# Editing a minibinder against 6-carboxy-5,6,7,8-tetrahydropterin synthase

The binder covered an exposed strand, a neighbouring helix and nearby loops on 6-carboxy-5,6,7,8-tetrahydropterin synthase from Chloroflexota. All structures and outcomes here were computed, and none was measured.

Target: MRPDGARHTHSFRIQATFVTDEVDDEGMVVGFREVSDLLEREAKRYANAHINDIPPFDVVQPTGENIANVIFRNLAAALAVELPVGPRLIAITLWENPTSYVKVKAE

Starting binder: QRDPDKPILPLDLFPATNNPENGMLLVATVEYPDGRWEQIIFFIVNGVRREIAFRRVRDEAEAERIVERLFAEFIAANQ

The predicted pose of the binder on its target:
């Protein structure tokens, strides 16, 4: 991360981990496409953008932990509104390089 | 829609880019009531979404190792 105004595009590797109590008649998670679309929407906020222009990182330092926490909160909030009967978000894992990650979990 | 028995597709090399940090690897990983884990892996480069794989995994740790491997492969492919 370059919180001091670097103009690099941020290319994140993000795993969102869910649990589900529901499957369809073929044994697939109900709402899987919808959670994938929501994850994509949240992640796209960081594509081709200067991190310090993306709230709350205009005032909060964009550490990996802070970014992962913001992604978790936003995705969980979106799920609550847009897919209230579906998989629950339990973790966000964010890799900054192939062997270094931050993980945020639901309580 | 997703077939959990479908073999993991070989990843195409991601579209050429001057900056390996321009692509986003996104993974949704799901634990099922019977203890199965599945993950869907997709990639976004220059705003274009491509679903790469749908697969079973043993647990979250294996899901994470797969992401780490793909991240490393993406970096190598874009040098």
């Amino acid at each position: 991360m370059r919180p001091d105004g670097a103009r690099h595009t941020h290319s994140f590797r993000i795993q969102a981990t869910f649990v589900t109590d529901e499957v369809d008649d073929e044994g697939m998670v109900v709402g899987f496409r919808e959670v994938s679309d929501l994850l994509e929407r949240e992640a796209k906020r960081y594509a081709n953008a200067h991190i310090n222009d993306i709230p709350p990182f205009d005032v909060v330092q964009p550490t990996g932990e802070n970014i992962a926490n913001v992604i978790f909160r936003n995705l969980a909030a979106a799920l609550a509104v847009e897919l209230p009967v579906g998989p629950r978000l339990i973790a966000i894992t964010l890799w900054e390089n192939p062997t270094s990650y931050v993980k945020v979990k639901a309580e | 829609q997703r077939d959990p028995d479908k073999p993991i597709l070989p990843l195409d090399l991601f579209p050429a880019t001057n900056n390996p940090e321009n692509g986003m690897l996104l993974v949704a990983t799901v634990e099922y009531p019977d203890g199965r884990w599945e993950q869907i892996i997709f990639f976004i480069v220059n705003g274009v979404r491509r679903e790469i794989a749908f697969r079973r995994v043993r647990d979250e740790a294996e899901a994470e190792r797969i992401v780490e491997r793909l991240f490393a492969e993406f970096i190598a492919a874009n040098q």

The first strand of the 79-residue binder paired with target residues Phe12 to Thr20. Its second and third strands lay against the target helix around Phe32 and Glu40, and its own helix reached toward target Arg13 and Trp95. Each round edited the parent, meaning the best binder so far.

## 1. Leu25Glu

Leu25, in the binder's first strand, packed against target Arg13 and formed backbone hydrogen bonds with Phe12 and Ile14. Glutamate here was predicted to impair binding severely.

It made a salt bridge to Arg13, but the binder shifted and the backbone bond to Phe12 disappeared. The charge pair probably could not make up for poorer strand pairing.

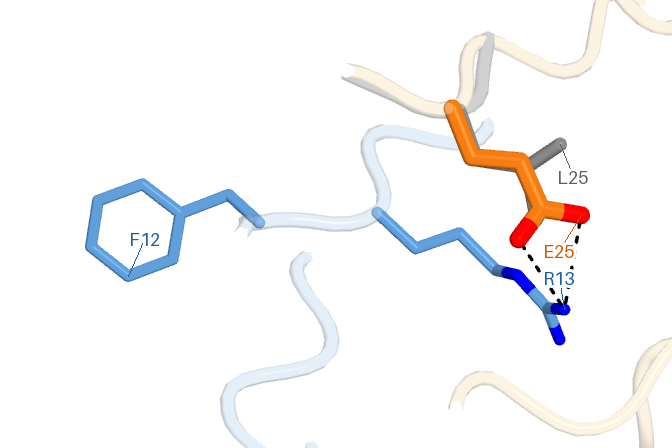
Leu25Glu beside target Phe12 and Arg13, with the old side chain gray, the new one orange and target residues blue. Throughout, dashed lines are the polar contacts of just the one model drawn; the text follows the consensus of the predictions, so the two can differ.

## 2. Leu25Thr and Phe42Tyr

Leu25 was edited again, along with second-strand Phe42, which rested on target Ser36 and Glu40. The pair came out far behind in the prediction.

The binder could not be placed reliably. Threonine may offer Arg13 too little nonpolar surface, or tyrosine's hydroxyl may crowd the helix, but their effects could not be separated.

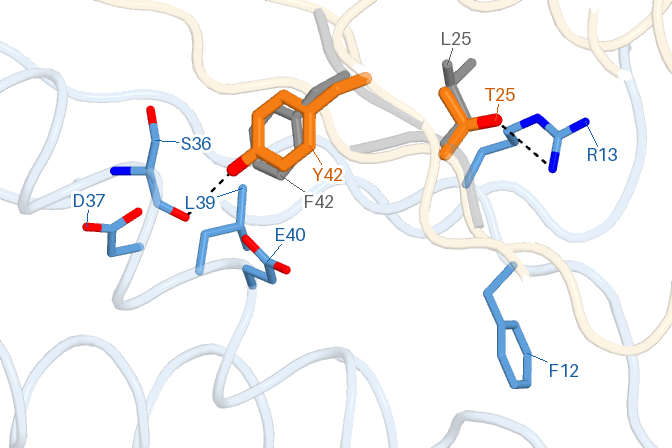
Leu25Thr and Phe42Tyr with target Phe12, Arg13, Ser36 and Glu40.

## 3. Arg2Val and Phe71Ser

Binder loop residue Arg2 touched target Met28 and Phe32, while Phe71 in the binder's helix lay against target Arg13 and Trp95 through Pro98. Predicted binding was essentially unchanged.

Val2 had no lasting contact, and Ser71 kept only Arg13. Shedding this packing cost little, suggesting that both positions were peripheral.

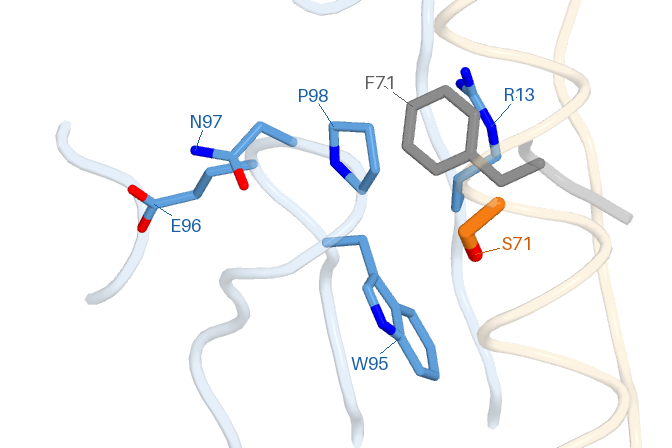
Phe71Ser with target Arg13 and Trp95 through Pro98.

## 4. Val27Ile

First-strand Val27 paired through its backbone with target Ile14 and Ala16 and packed against Gln15. The isoleucine variant was expected to be a much weaker binder.

Ile27 kept those contacts, but binder Thr29, Glu60 and Glu64 lost interactions with target Gln15, Thr17 and Trp95, respectively. The extra methyl group may have nudged its neighbours, though the contacts hardly explain so large a drop.

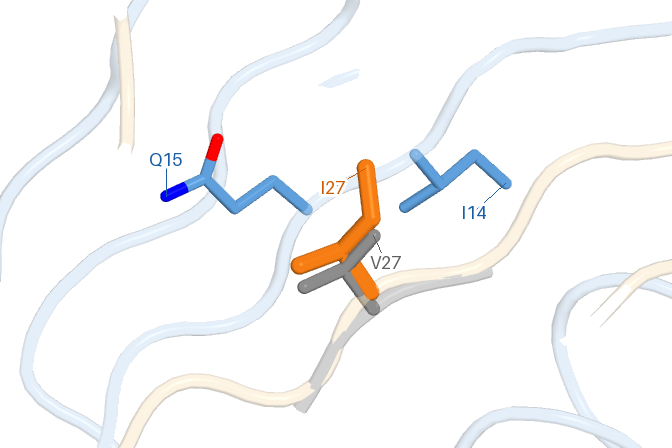
Val27Ile with target Ile14 and Gln15.

## 5. Arg2Leu and Glu31Asp

The edits replaced Arg2, beside target Met28 and Phe32, and first-strand Glu31, whose backbone bonded to target Phe18 and Thr20. Together they were predicted to impair binding greatly.

No dependable complex emerged. Aspartate tends to suit strands poorly, and position 2 had tolerated valine, so Asp31 was the likelier but unproven cause.

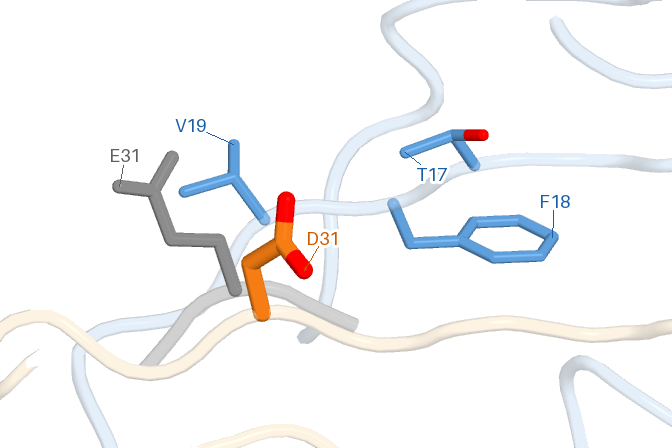
Glu31Asp with target Thr17, Phe18 and Val19.

## 6. Glu31Asn and Glu38Leu

Glu31, paired with target Phe18 and Thr20, was changed along with second-strand Glu38, which only grazed target Met28. This design came out ahead in the prediction and became the parent.

Asn31 preserved the backbone bonds, and Leu38 lightly touched target Phe32. Removing negative charge near an acidic target surface may have helped, as may placing leucine by a nonpolar patch. Neither edit was tested alone.

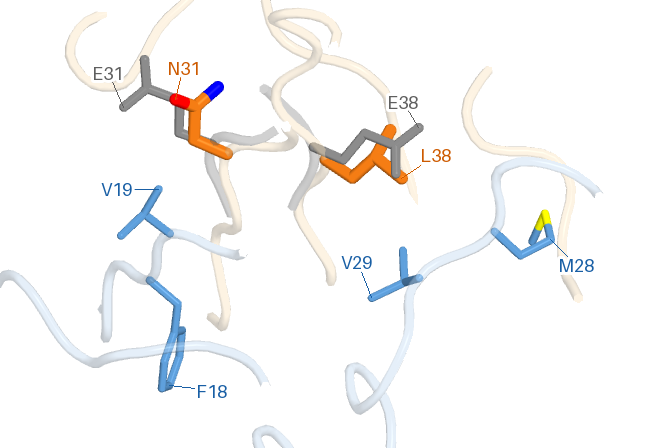
Glu31Asn and Glu38Leu with target Phe18, Val19, Met28 and Val29.

## 7. Val27Met and Glu64Tyr

Val27 sat against target Gln15. Glu64, in the binder's helix, hydrogen-bonded to target Thr93, touched Trp95 and formed a salt bridge with Lys103. Their replacement left the design far behind in the prediction.

Met27 additionally reached Arg13, while Tyr64 spread over target Gln15, Thr93, Trp95 and Tyr101 without the salt bridge. Binder Leu26, Thr29 and Arg36 lost contacts. As with isoleucine, extra bulk at position 27 may have disturbed the fit, although Tyr64 could share responsibility.

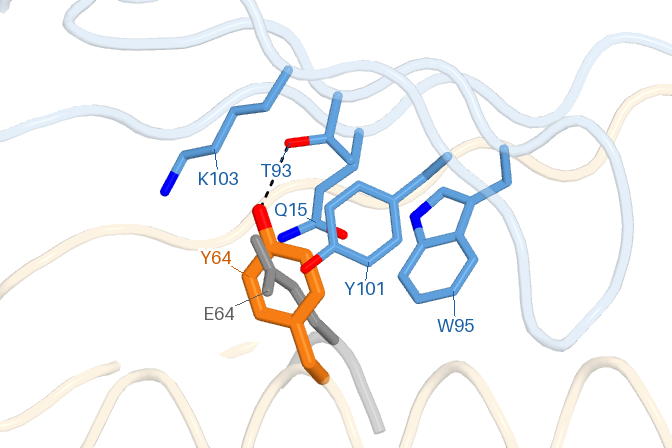
Glu64Tyr with target Gln15, Thr93, Trp95, Tyr101 and Lys103.

## 8. Thr29Arg

First-strand Thr29 packed against and hydrogen-bonded to target Gln15, while its backbone paired with Ala16 and Phe18. Arginine was predicted to improve binding, and it joined Asn31 and Leu38 in the new parent.

Arg29 retained only the backbone bonds. Binder Pro4, Ala28 and Val30 gained packing on target Met28, Ser36 and Pro87, respectively, while some other contacts lapsed. The benefit may have come from subtle reseating or a more favorable overall charge, since no new arginine contact accounted for it.

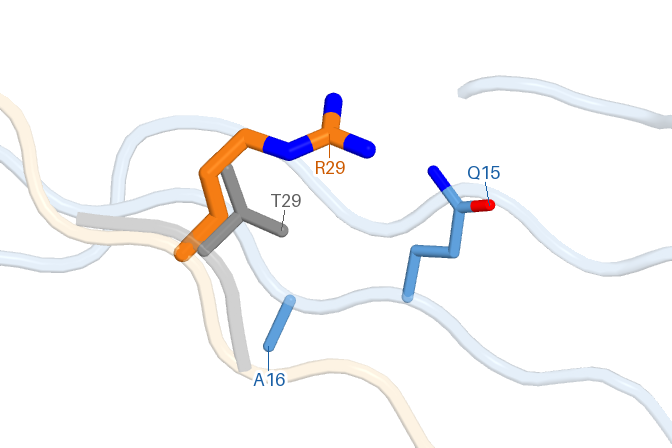
Thr29Arg with target Gln15 and Ala16.

## 9. Asn31Arg

Binder Asn31 paired with target Phe18 and Thr20 and now touched Val19. With arginine, the design stayed about level in the prediction, and the parent was retained.

The contacts were unchanged, suggesting that this position contributed mainly through its backbone.

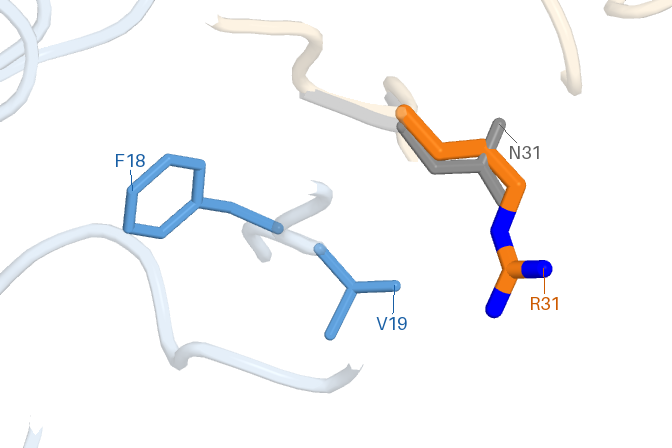
Asn31Arg with target Phe18 and Val19.

## 10. Gly23Ser and Leu26Glu

Binder loop residue Gly23 brushed target Ser11 and Phe12, and first-strand Leu26 nestled against target Ile14 and Ala43. The edited design was expected to be a far weaker binder.

Its placement on the target was uncertain. Glu26 would put a charge in a nonpolar pocket near target Glu40, a plausible penalty, though losing glycine's flexibility may also have mattered.

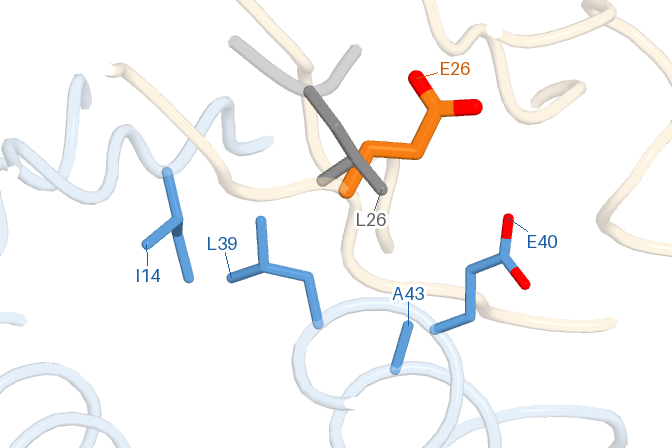
Leu26Glu with target Ile14, Leu39, Glu40 and Ala43.

## 11. Phe71Tyr

In this parent, Phe71 contacted target Arg13 and Pro98. Adding a hydroxyl made no appreciable difference to predicted binding.

Tyr71 kept the same partners. Together with the earlier serine variant, this pointed to a permissive position.

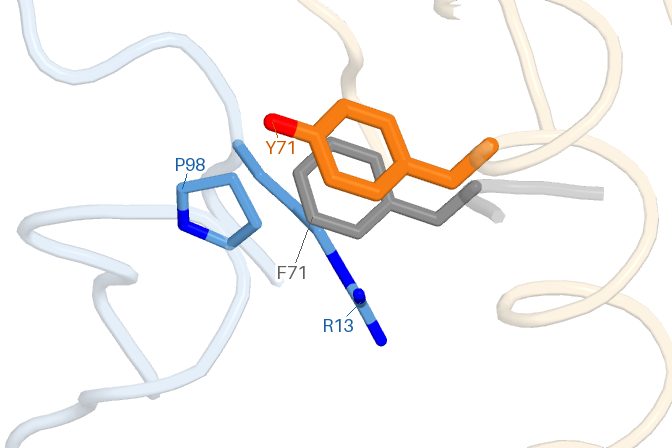
Phe71Tyr with target Arg13 and Pro98.

## 12. Ala28Phe

Ala28, midway along the binder's first strand, touched target Ser36. Phenylalanine was predicted to impair binding sharply.

The ring reached target Phe18, Val29, Phe32, Val35 and Pro87, but the binder moved, and its Pro4, Leu26 and Val30 lost packing. Although chemically suited to this nonpolar patch, the ring was probably too large to fit without displacing the strand.

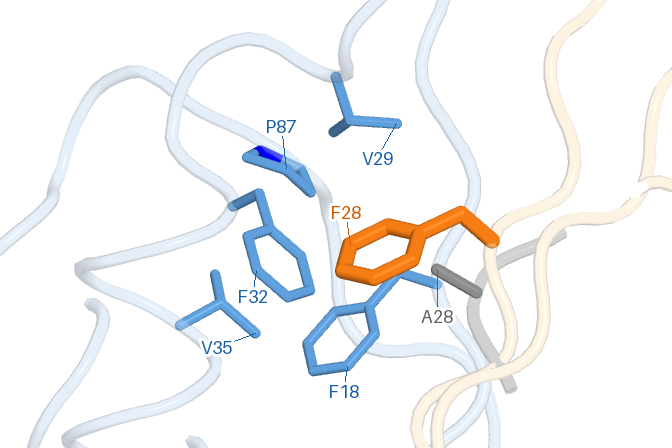
Ala28Phe with target Phe18, Val29, Phe32, Val35 and Pro87, with the old binder laid onto the new pose.

## 13. Glu68Ala and Phe74Leu

In the binder's helix, Glu68 skimmed target Arg13, and Phe74 had no persistent partner. The variant came out neither ahead nor behind in the prediction.

Ala68 remained marginal, Leu74 met target Ser11, and binder Phe71 gained target Phe12 and Trp95. Binder Arg29 also approached the like-charged target Arg13. These changes either cancelled or mattered little.

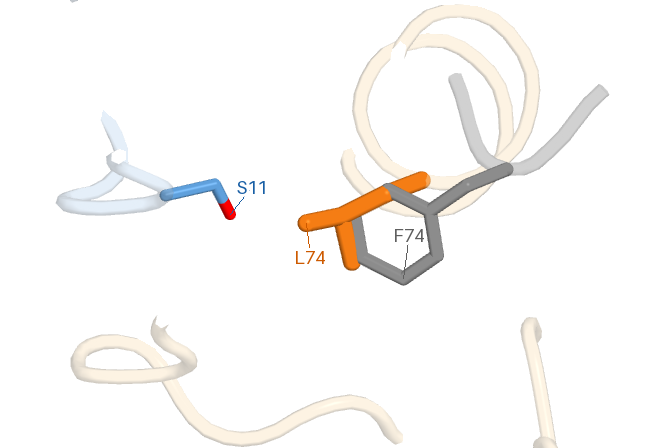
Phe74Leu with target Ser11.

## 14. Leu38Tyr and Phe74Tyr

Binder Leu38 by now packed against target Val29 and Phe32, whereas Phe74 lacked a stable contact. With tyrosine at both, the design was expected to be a weaker binder.

Tyr38 traded those partners for target Met28, and Tyr74 remained unengaged. Binder Pro4 lost Met28, and binder Arg56 lost its hydrogen bond to target Gly27. A poorer fit at position 38 seemed the likelier cause, though it was not isolated.

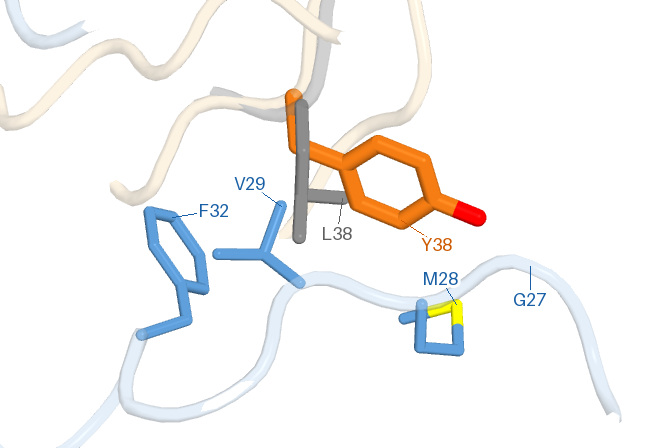
Leu38Tyr with target Gly27, Met28, Val29 and Phe32.

## 15. Pro33Met and Arg49Phe

Binder loop residue Pro33 rested on target Thr20 and Asp21. Third-strand Arg49 hydrogen-bonded to target Ser36 and formed salt bridges with Asp37 and Glu40. The edits were predicted to impair binding heavily.

No convincing arrangement was found. Phenylalanine cannot pair with those acidic groups, and methionine may have loosened the loop, so either edit could have been responsible.

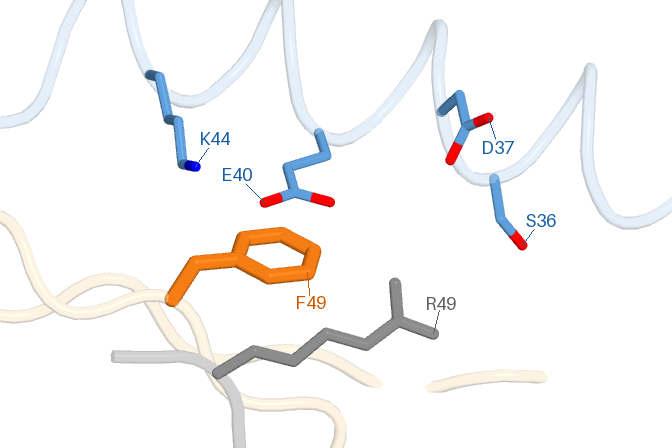
Arg49Phe with target Ser36, Asp37, Glu40 and Lys44.

## 16. Glu64His and Phe71Tyr

In this parent, Glu64 formed a salt bridge with target Arg13, and Phe71 touched Arg13 and Pro98. The predicted outcome was roughly a tie.

His64 made only glancing contact, while Tyr71 preserved the packing. Since Phe71Tyr alone had been neutral, the salt bridge appeared dispensable.

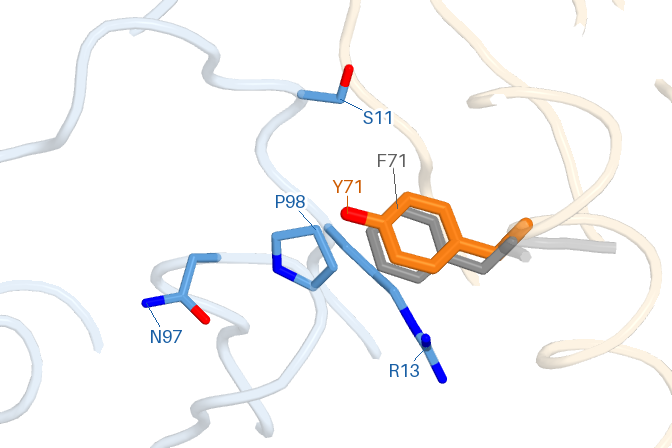
Phe71Tyr with target Ser11, Arg13, Asn97 and Pro98.

## 17. Val27Met and Ala28Ile

These adjacent binder residues packed against target Gln15 and Ser36, respectively. Enlarging both put the design far behind in the prediction.

Met27 added target Arg13, and Ile28 added Phe18, Phe32 and Leu39. However, the binder shifted, pulling its Val30 off target Phe32 and Pro87. Crowding was again the likely reason, consistent with every other enlargement tried at these positions.

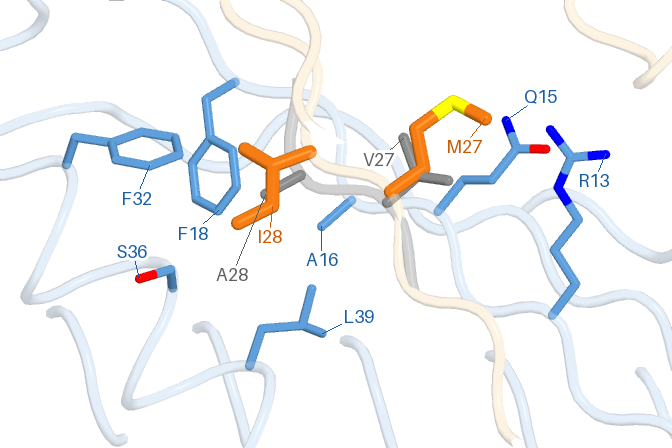
Val27Met and Ala28Ile with target Arg13, Gln15, Ala16, Phe18, Phe32, Ser36 and Leu39.

## The resulting design

The best design was the parent from round 8, carrying Thr29Arg, Glu31Asn and Glu38Leu. It had a confidently modelled interface and was expected to be a much stronger binder than the starting design.

Final binder: QRDPDKPILPLDLFPATNNPENGMLLVARVNYPDGRWLQIIFFIVNGVRREIAFRRVRDEAEAERIVERLFAEFIAANQ

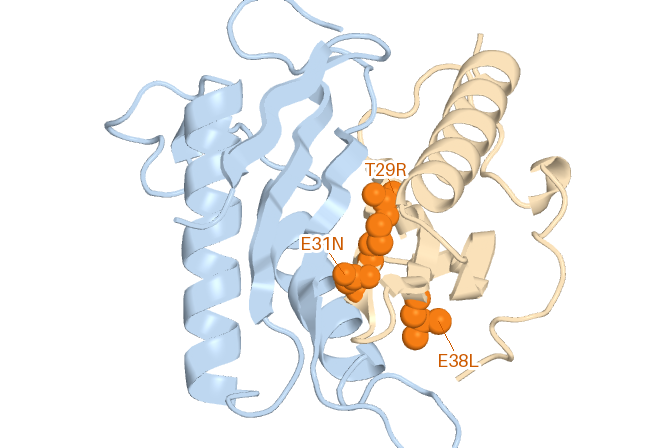
The final complex, with the target pale blue, the binder pale orange and side chains that differ from the start as orange spheres.

## What this target wants from a binder

The predictions favored undisturbed backbone pairing between binder positions 25 to 31 and target Phe12 to Thr20. Along that binder strand, they favored leucine at 25 and 26, valine at 27 and alanine at 28, with Val30 packed into the nonpolar patch around target Phe18 and Phe32. Arginine was preferred to threonine at 29, and either asparagine or arginine served at 31.

The favored design also placed Leu38 against target Val29 and Phe32, Pro33 against Thr20, and Phe42 and Arg49 against the acidic face of the target helix. Evidence for these residues, and for Leu26, came only from paired edits. Binder positions 2, 64, 68, 71 and 74 each tolerated at least one replacement.

The predictions argued against added bulk at 27 or 28 and glutamate at 25, and less conclusively against acidic residues at 26, aspartate at 31 and tyrosine at 38. Above all, they favored side chains that left the paired strand in place over those that gained contacts by displacing it.